# A nanobody against a Faecalibacterium phage tail assembly protein

The target was a phage tail assembly protein from Faecalibacterium, possibly a single domain of it.

Target sequence: MEDKKLTLAPEVEEPETAEDTNELYIKFAKPYTFGDKTYTGIDLSGLEDVNGAVLKEAGRVVQKLNKGINPATVEMTMEYAVYMAHHVTNLPSDFFWGLRAPDLVSVKGAVVGFLYGGDGED

Starting nanobody (VHH): QVQLQESGGGLVQAGGSLRLSCAASGSVGRINIMGWYRQAPGKQREFVAISIRDSPSYAGSVKGRFTISRDNAKNTVYLQMNSLEPEDTAVYYCNVFVRYFFYWGQGTQVTVSA

Predicted structure:
Amino acid sequence: MEDKKLTLAPEVEEPETAEDTNELYIKFAKPYTFGDKTYTGIDLSGLEDVNGAVLKEAGRVVQKLNKGINPATVEMTMEYAVYMAHHVTNLPSDFFWGLRAPDLVSVKGAVVGFLYGGDGED
Amino acid sequence: QVQLQESGGGLVQAGGSLRLSCAASGSVGRINIMGWYRQAPGKQREFVAISIRDSPSYAGSVKGRFTISRDNAKNTVYLQMNSLEPEDTAVYYCNVFVRYFFYWGQGTQVTVSA
Repeated sequence: MEDKKLTLAPEVEEPETAEDTNELYIKFAKPYTFGDKTYTGIDLSGLEDVNGAVLKEAGRVVQKLNKGINPATVEMTMEYAVYMAHHVTNLPSDFFWGLRAPDLVSVKGAVVGFLYGGDGED
Repeated sequence: QVQLQESGGGLVQAGGSLRLSCAASGSVGRINIMGWYRQAPGKQREFVAISIRDSPSYAGSVKGRFTISRDNAKNTVYLQMNSLEPEDTAVYYCNVFVRYFFYWGQGTQVTVSA
């Protein structure tokens, strides 16, 4: 799928969303520079290939970082979302922690929505 | 876009009961994740109960006393609070996940007198 419009960079890493059905692509509100590269978004489609072992490890990491967290809420944390995004993109966790808040919130929403299918069918 | 309306709070004596309601409206469709949190004066907001695809889970401090339930036709989540204790005094917040965002209600006060 090619981006269809205001392609920002010839980097070719920015799928566009008009007719694009990649709901796991997160377009950032503004270009984001990390290291030597500038990103206009990231692709979380690797979530489709995550298995139970990865989910278990993500949960273990979050509980270790947040002792006393109620286990029922682990998958709702920002730390869980960052771990999952890191895992499926191979971008370091600091990439995500450095995102502007609205963009990180969008990443979290995509992860939670994928795991629980919190969409409306209407 | 999404609007949440909590109700059902109030003043009750210890050992009493209250039932909180939270109705979600707007372009919400089906909502898989609905829950309740609370914040007591001088404390951080804490988890109370969550319903994920009709599967309930509870904080340890309320397990056995509180029951979360939902009416999917009305996109409404309820919290039945029994055997209330003064330590349950807090503002209770409804929380739902719709599409890609969590939404919070304005909160409803629950006060449990000794």

The site combined helical surfaces around M76 and from V105 to Y116 with loops at E23, N70 and the C-terminal tail beyond Y116. Numbering is sequential along each chain and follows no antibody scheme.

All structures and binding effects here were inferred by computation, not observed. Each candidate was made from, and compared with, the best design so far, called the baseline.

## CDR3 and the target helix

The candidate containing F97L/R99F was predicted to bind more loosely than the starting design. Binder F97 had rested on target G109, V112 and G113, while R99 only grazed the two glycines. The mutant had no reliable placement. Glycines leave a flat helix surface that may suit a ring better than leucine, but the mutations were not separated.

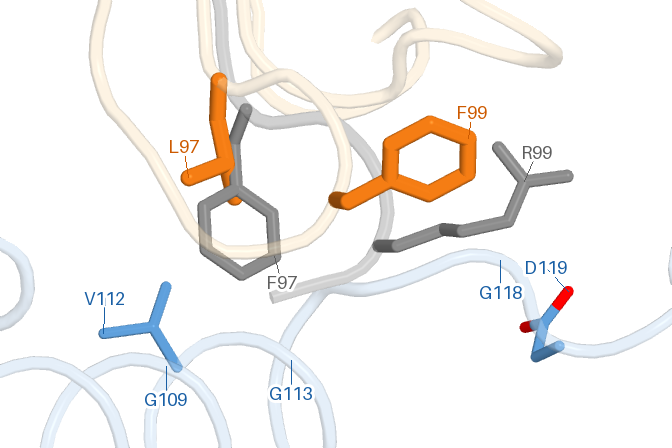
F97L/R99F near target G109, V112 and G113, with old side chains gray, new ones orange and target residues blue. These views use one predicted model apiece and draw its polar contacts as dashes; some don't hold up in repeat predictions, and the text doesn't count them.

Y100R, set against the baseline, came out stronger in prediction. The binder's tyrosine had lain against target G109. Arginine kept that contact, added A110 and hydrogen-bonded to the backbone of E23. Its long stem and polar tip plausibly let it bridge helix and loop. This candidate became the baseline.

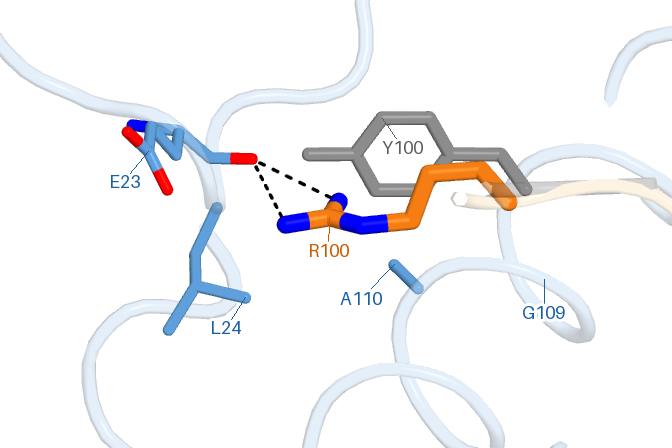
Y100R with target E23, L24, G109 and A110.

With F102Y in place, predicted binding fell sharply. Binder F102 had nestled among target M76, K108 and V112, and the tyrosine variant could not be placed with confidence. The added hydroxyl may have been costly to bury in this largely nonpolar patch.

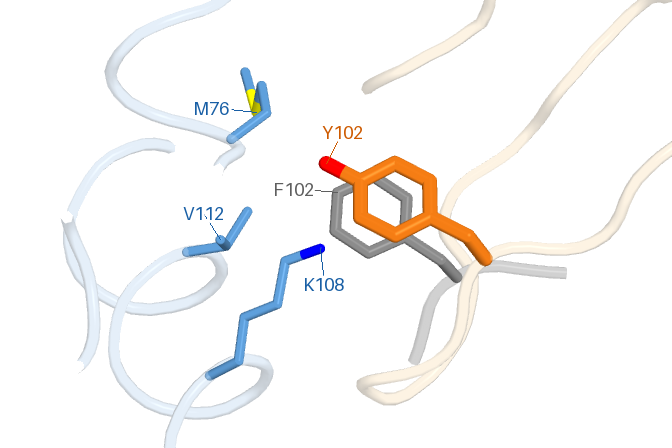
F102Y with target M76, K108 and V112.

## CDR1 and the target's tail

The binder was altered by N32S/P56L/F101L, and its modelled grip tightened. Binder N32 had hydrogen-bonded to the backbone of target Y116 and G118; the shorter serine kept only the Y116 bond. Position 56 made no consistent contact either way, and position 101 went from brushing target S106 to brushing V105. These contacts did not explain the gain, and all three mutations entered the baseline together.

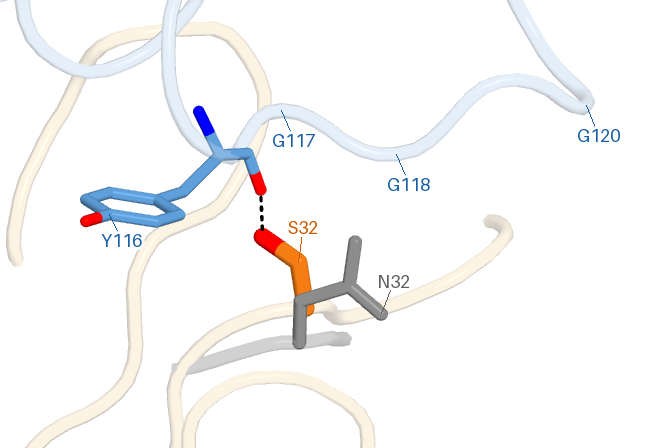
N32S with target Y116, G117 and G118.

Introducing G29A gave no appreciable shift in predicted binding. The binder's glycine had no steady partner, and alanine's methyl group only skimmed target D119, apparently too peripheral to matter. The baseline kept G29.

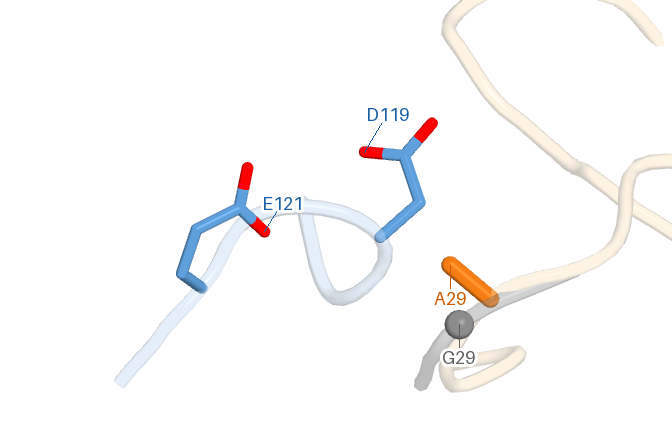
G29A with target D119 and E121.

With S32H applied, binding was predicted to be roughly maintained. Histidine gave up serine's hydrogen bond to target Y116 and leaned on G117, which binder F97 now also reached. Meanwhile binder I52 lost target M76, and binder R53 lost Y116. Gains and losses may have cancelled, and S32 stayed.

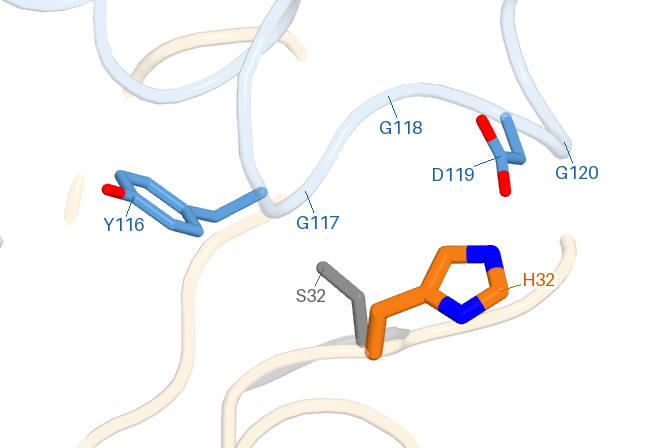
S32H with target Y116, G117 and G118.

## The helix face and the E23 loop

The sequence containing G29S/R100Y was predicted to bind much more loosely. Binder G29 had no lasting contact to lose, whereas R100 had linked the target's E23 backbone to G109 and A110. No dependable complex emerged. Losing that link was a plausible cause, though serine could also have disturbed CDR1.

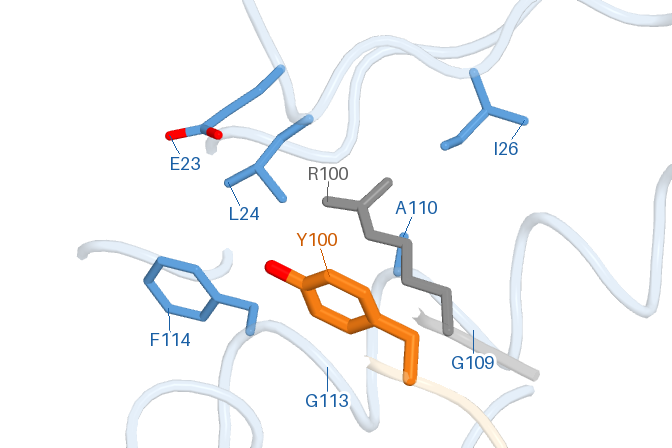
R100Y with target E23, G109 and A110.

Against the baseline, S32N/R100Y was far weaker in prediction. It restored two starting residues, replacing the binder serine bonded to target Y116 and the arginine bonded to E23, and left the binding mode uncertain. Sharing R100Y with the previous candidate strengthened the case for arginine, although tyrosine had supported a complex in the starting design.

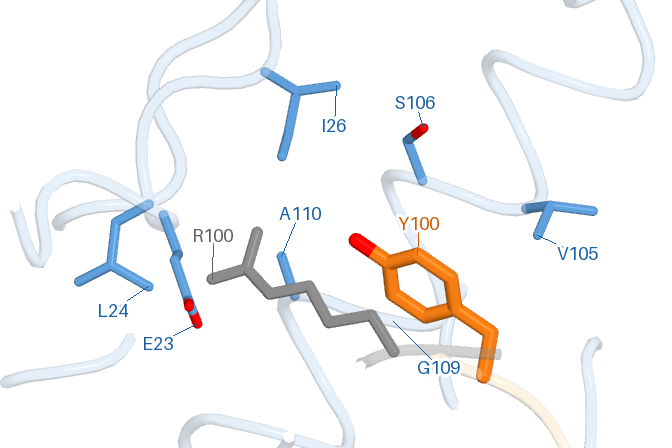
R100Y with target E23, L24, G109 and A110.

With S57Q/F97R in place, computed binding dropped steeply, and no convincing orientation remained. Binder S57 had only a marginal contact with target A72, whereas F97 had covered G109, V112 and G113. Putting a charge on that nonpolar face seemed the likelier problem, but it was not tested alone.

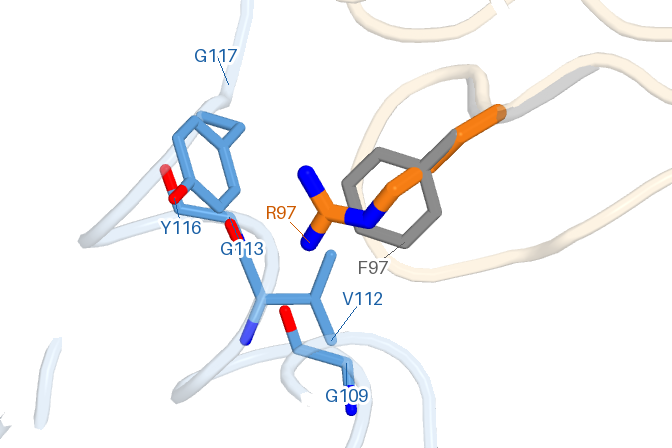
F97R laid onto the baseline's pose, with target G109, V112 and G113.

The binder was altered by S32W/F97V/R100N, and its predicted grip loosened greatly. Tryptophan replaced the serine bonded to target Y116, valine offered less surface than the ring on G109, V112 and G113, and asparagine was probably too short to reach E23. With no trustworthy model of the complex, these effects could not be disentangled.

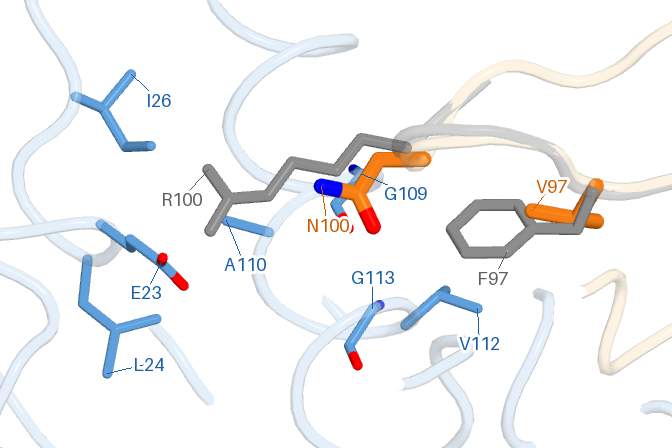
R100N and F97V laid onto the baseline's pose, with target E23, G109, V112 and G113.

## The M76 patch and its surroundings

Introducing I33L brought a large decline in predicted binding. Binder I33 had touched both target M76 and Y116, while leucine touched only M76. Binder I50 also took over from I52 against M76. The two side chains are equally large and similarly hydrophobic, so isoleucine's branching near the backbone may have mattered, though these modest contact changes hardly accounted for the size of the drop.

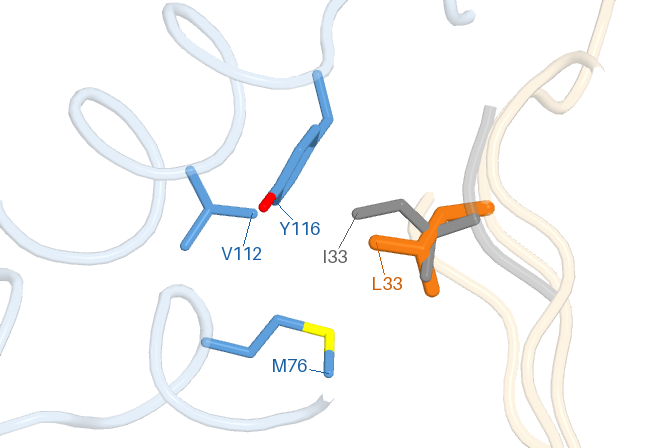
I33L with target M76, V112 and Y116.

With Y58Q/R100F applied, binding was predicted to be strongly reduced, and the nanobody found no settled position. Binder Y58 had been only lightly in touch with target N70. Phenylalanine has no side-chain donor to replace R100's hydrogen bond to target E23, consistent with the tyrosine results, but Y58Q may have contributed.

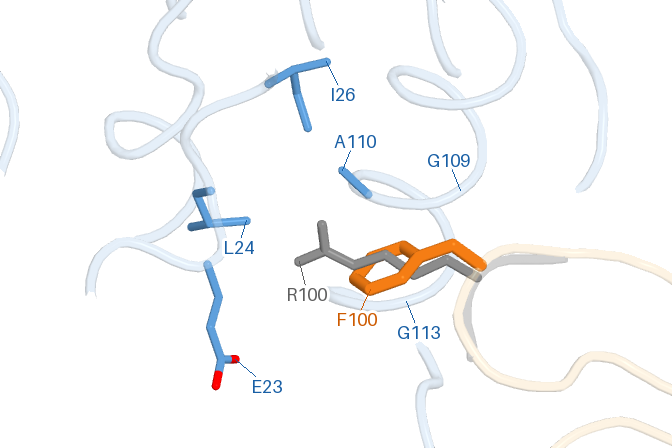
R100F laid onto the baseline's pose, with target E23, G109 and A110.

The candidate containing R30K/S32F/F102L was expected to bind far more loosely. Binder R30 had skirted target G118, D119 and E121, and lysine preserved its charge. Phenylalanine, however, could not make S32's bond to Y116, and leucine removed the ring seated on M76, K108 and V112. Either could have mattered, and no credible complex was available to decide.

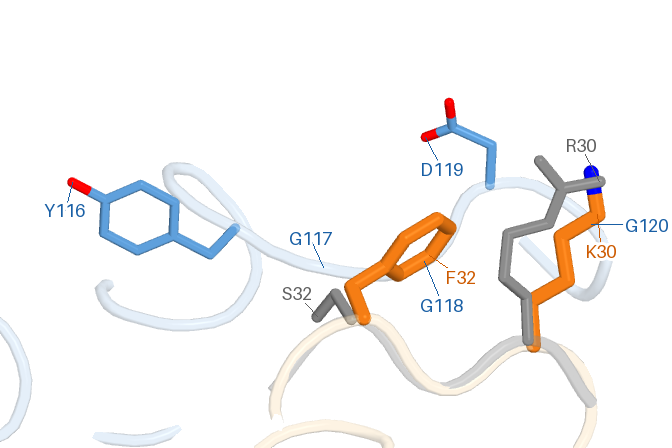
S32F and R30K laid onto the baseline's pose, with target Y116, G118 and D119.

S32Q/R53G/A59F, compared with the baseline, was predicted to be much weaker. Glutamine lengthened the binder side chain bonded to target Y116, glycine removed R53's packing on that same residue, and phenylalanine added bulk where A59 had just reached target N70. The placement became unreliable, perhaps because two contacts with Y116 were disturbed at once.

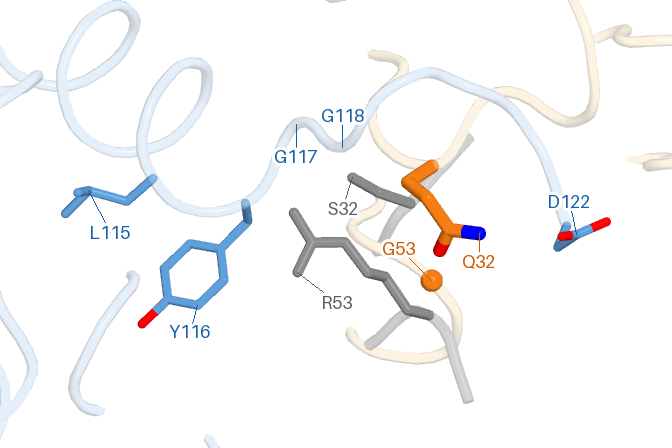
S32Q and R53G with target L115, Y116 and G117.

With R30D/F102W in place, modelled binding fell heavily, leaving no well-defined complex. Aspartate put a negative charge on the binder near the target's acidic D119 and E121. Tryptophan enlarged the ring fitted against M76, K108 and V112. Repulsion and crowding were both possible explanations.

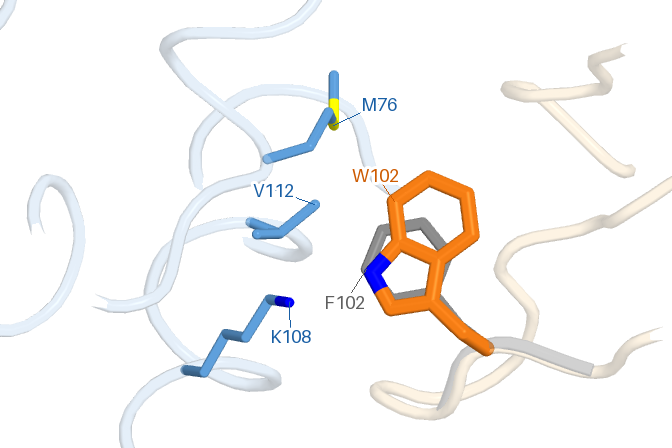
F102W laid onto the baseline's pose, with target M76, K108 and V112.

The binder was altered by I33Q, and its computed grip loosened markedly. A polar amide replaced the hydrocarbon lying against target M76 and Y116, and the binding mode was no longer clear. Together with the leucine result, this suggested that position 33 needed isoleucine's shape as well as its nonpolar character.

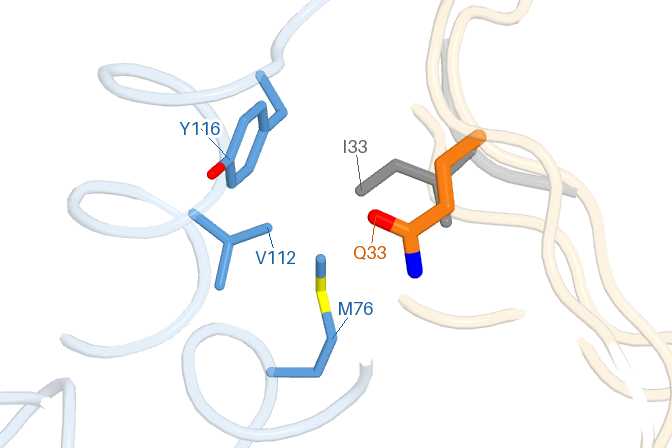
I33Q laid onto the baseline's pose, with target M76, V112 and Y116.

Introducing F102I produced a steep decline in predicted binding, with no secure placement. Isoleucine was hydrophobic but presumably could not cover target M76, K108 and V112 as the flat ring had. Every replacement tried at binder position 102, whether smaller, larger or more polar, appeared in a much weaker candidate, suggesting a close fit to phenylalanine.

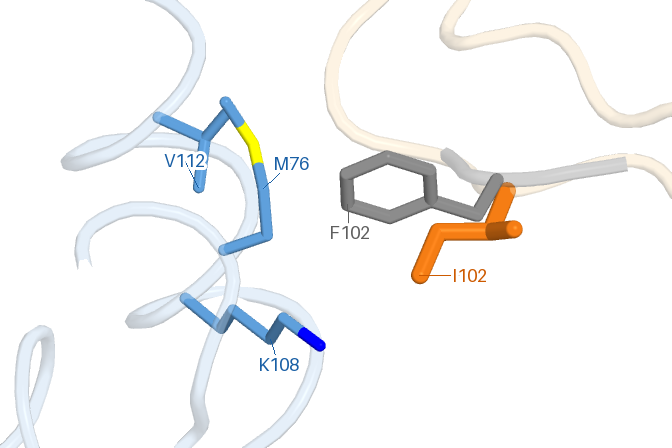
F102I laid onto the baseline's pose, with target M76, K108 and V112.

## CDR2 and the end of the helix

With R53N/V98A applied, binding was predicted to be enhanced. Binder R53 had leaned on target Y116, whereas asparagine hydrogen-bonded to its backbone. Binder V98 had no stable contact, and alanine lightly touched target G118. Elsewhere on the binder, R30 gained a bond to the Y116 backbone, S32 traded its own for packing on Y116, and F97 reached G118.

Backbone groups at a helix end often lack partners, which may have suited asparagine, though the smaller alanine could also have let the tail settle closer. Both mutations were carried forward.

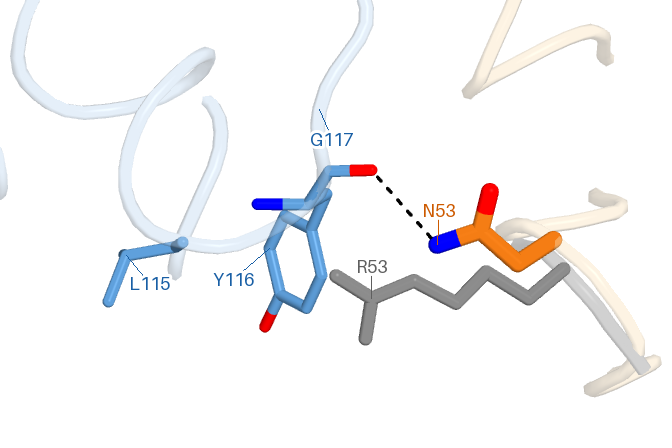
R53N with target L115, Y116 and G117.

## What this target wants from a binder

The best design carried N32S/R53N/P56L/V98A/Y100R/F101L. It had a confidently modelled interface and was predicted to bind far better than the start.

Final sequence: QVQLQESGGGLVQAGGSLRLSCAASGSVGRISIMGWYRQAPGKQREFVAISINDSLSYAGSVKGRFTISRDNAKNTVYLQMNSLEPEDTAVYYCNVFARRLFYWGQGTQVTVSA

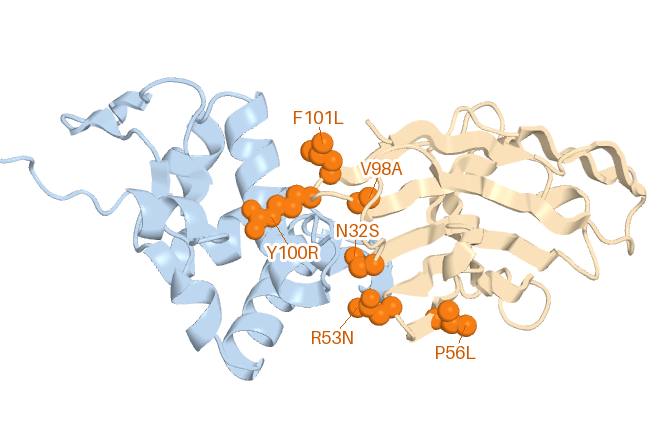
The whole final complex, with the target pale blue, the binder pale orange and side chains that differ from the start shown as orange spheres.

The predictions favored a closely fitted nonpolar core. Binder F102 sat on target M76, K108 and V112, and F97 covered the glycine-rich helix face, although F97 was never mutated alone. Binder I33, I50 and I52 gathered around target M76, while framework F47 rested on N70, A72 and T73.

Around that core, they favored hydrogen bonds to the target's backbone. Binder R100 reached E23, R30 and N53 engaged Y116, and S32 bonded to G117, while the backbones of R99 and R100 paired with target G118. Arginine at 100 was the only gain traced to a single mutation. The edge was more forgiving, accepting alanine at 29 or histidine at 32 without benefit.

The predictions argued against replacing I33 or F102, even with close relatives, and less directly against giving up the ring at 97 or the long hydrogen-bond donor at 100.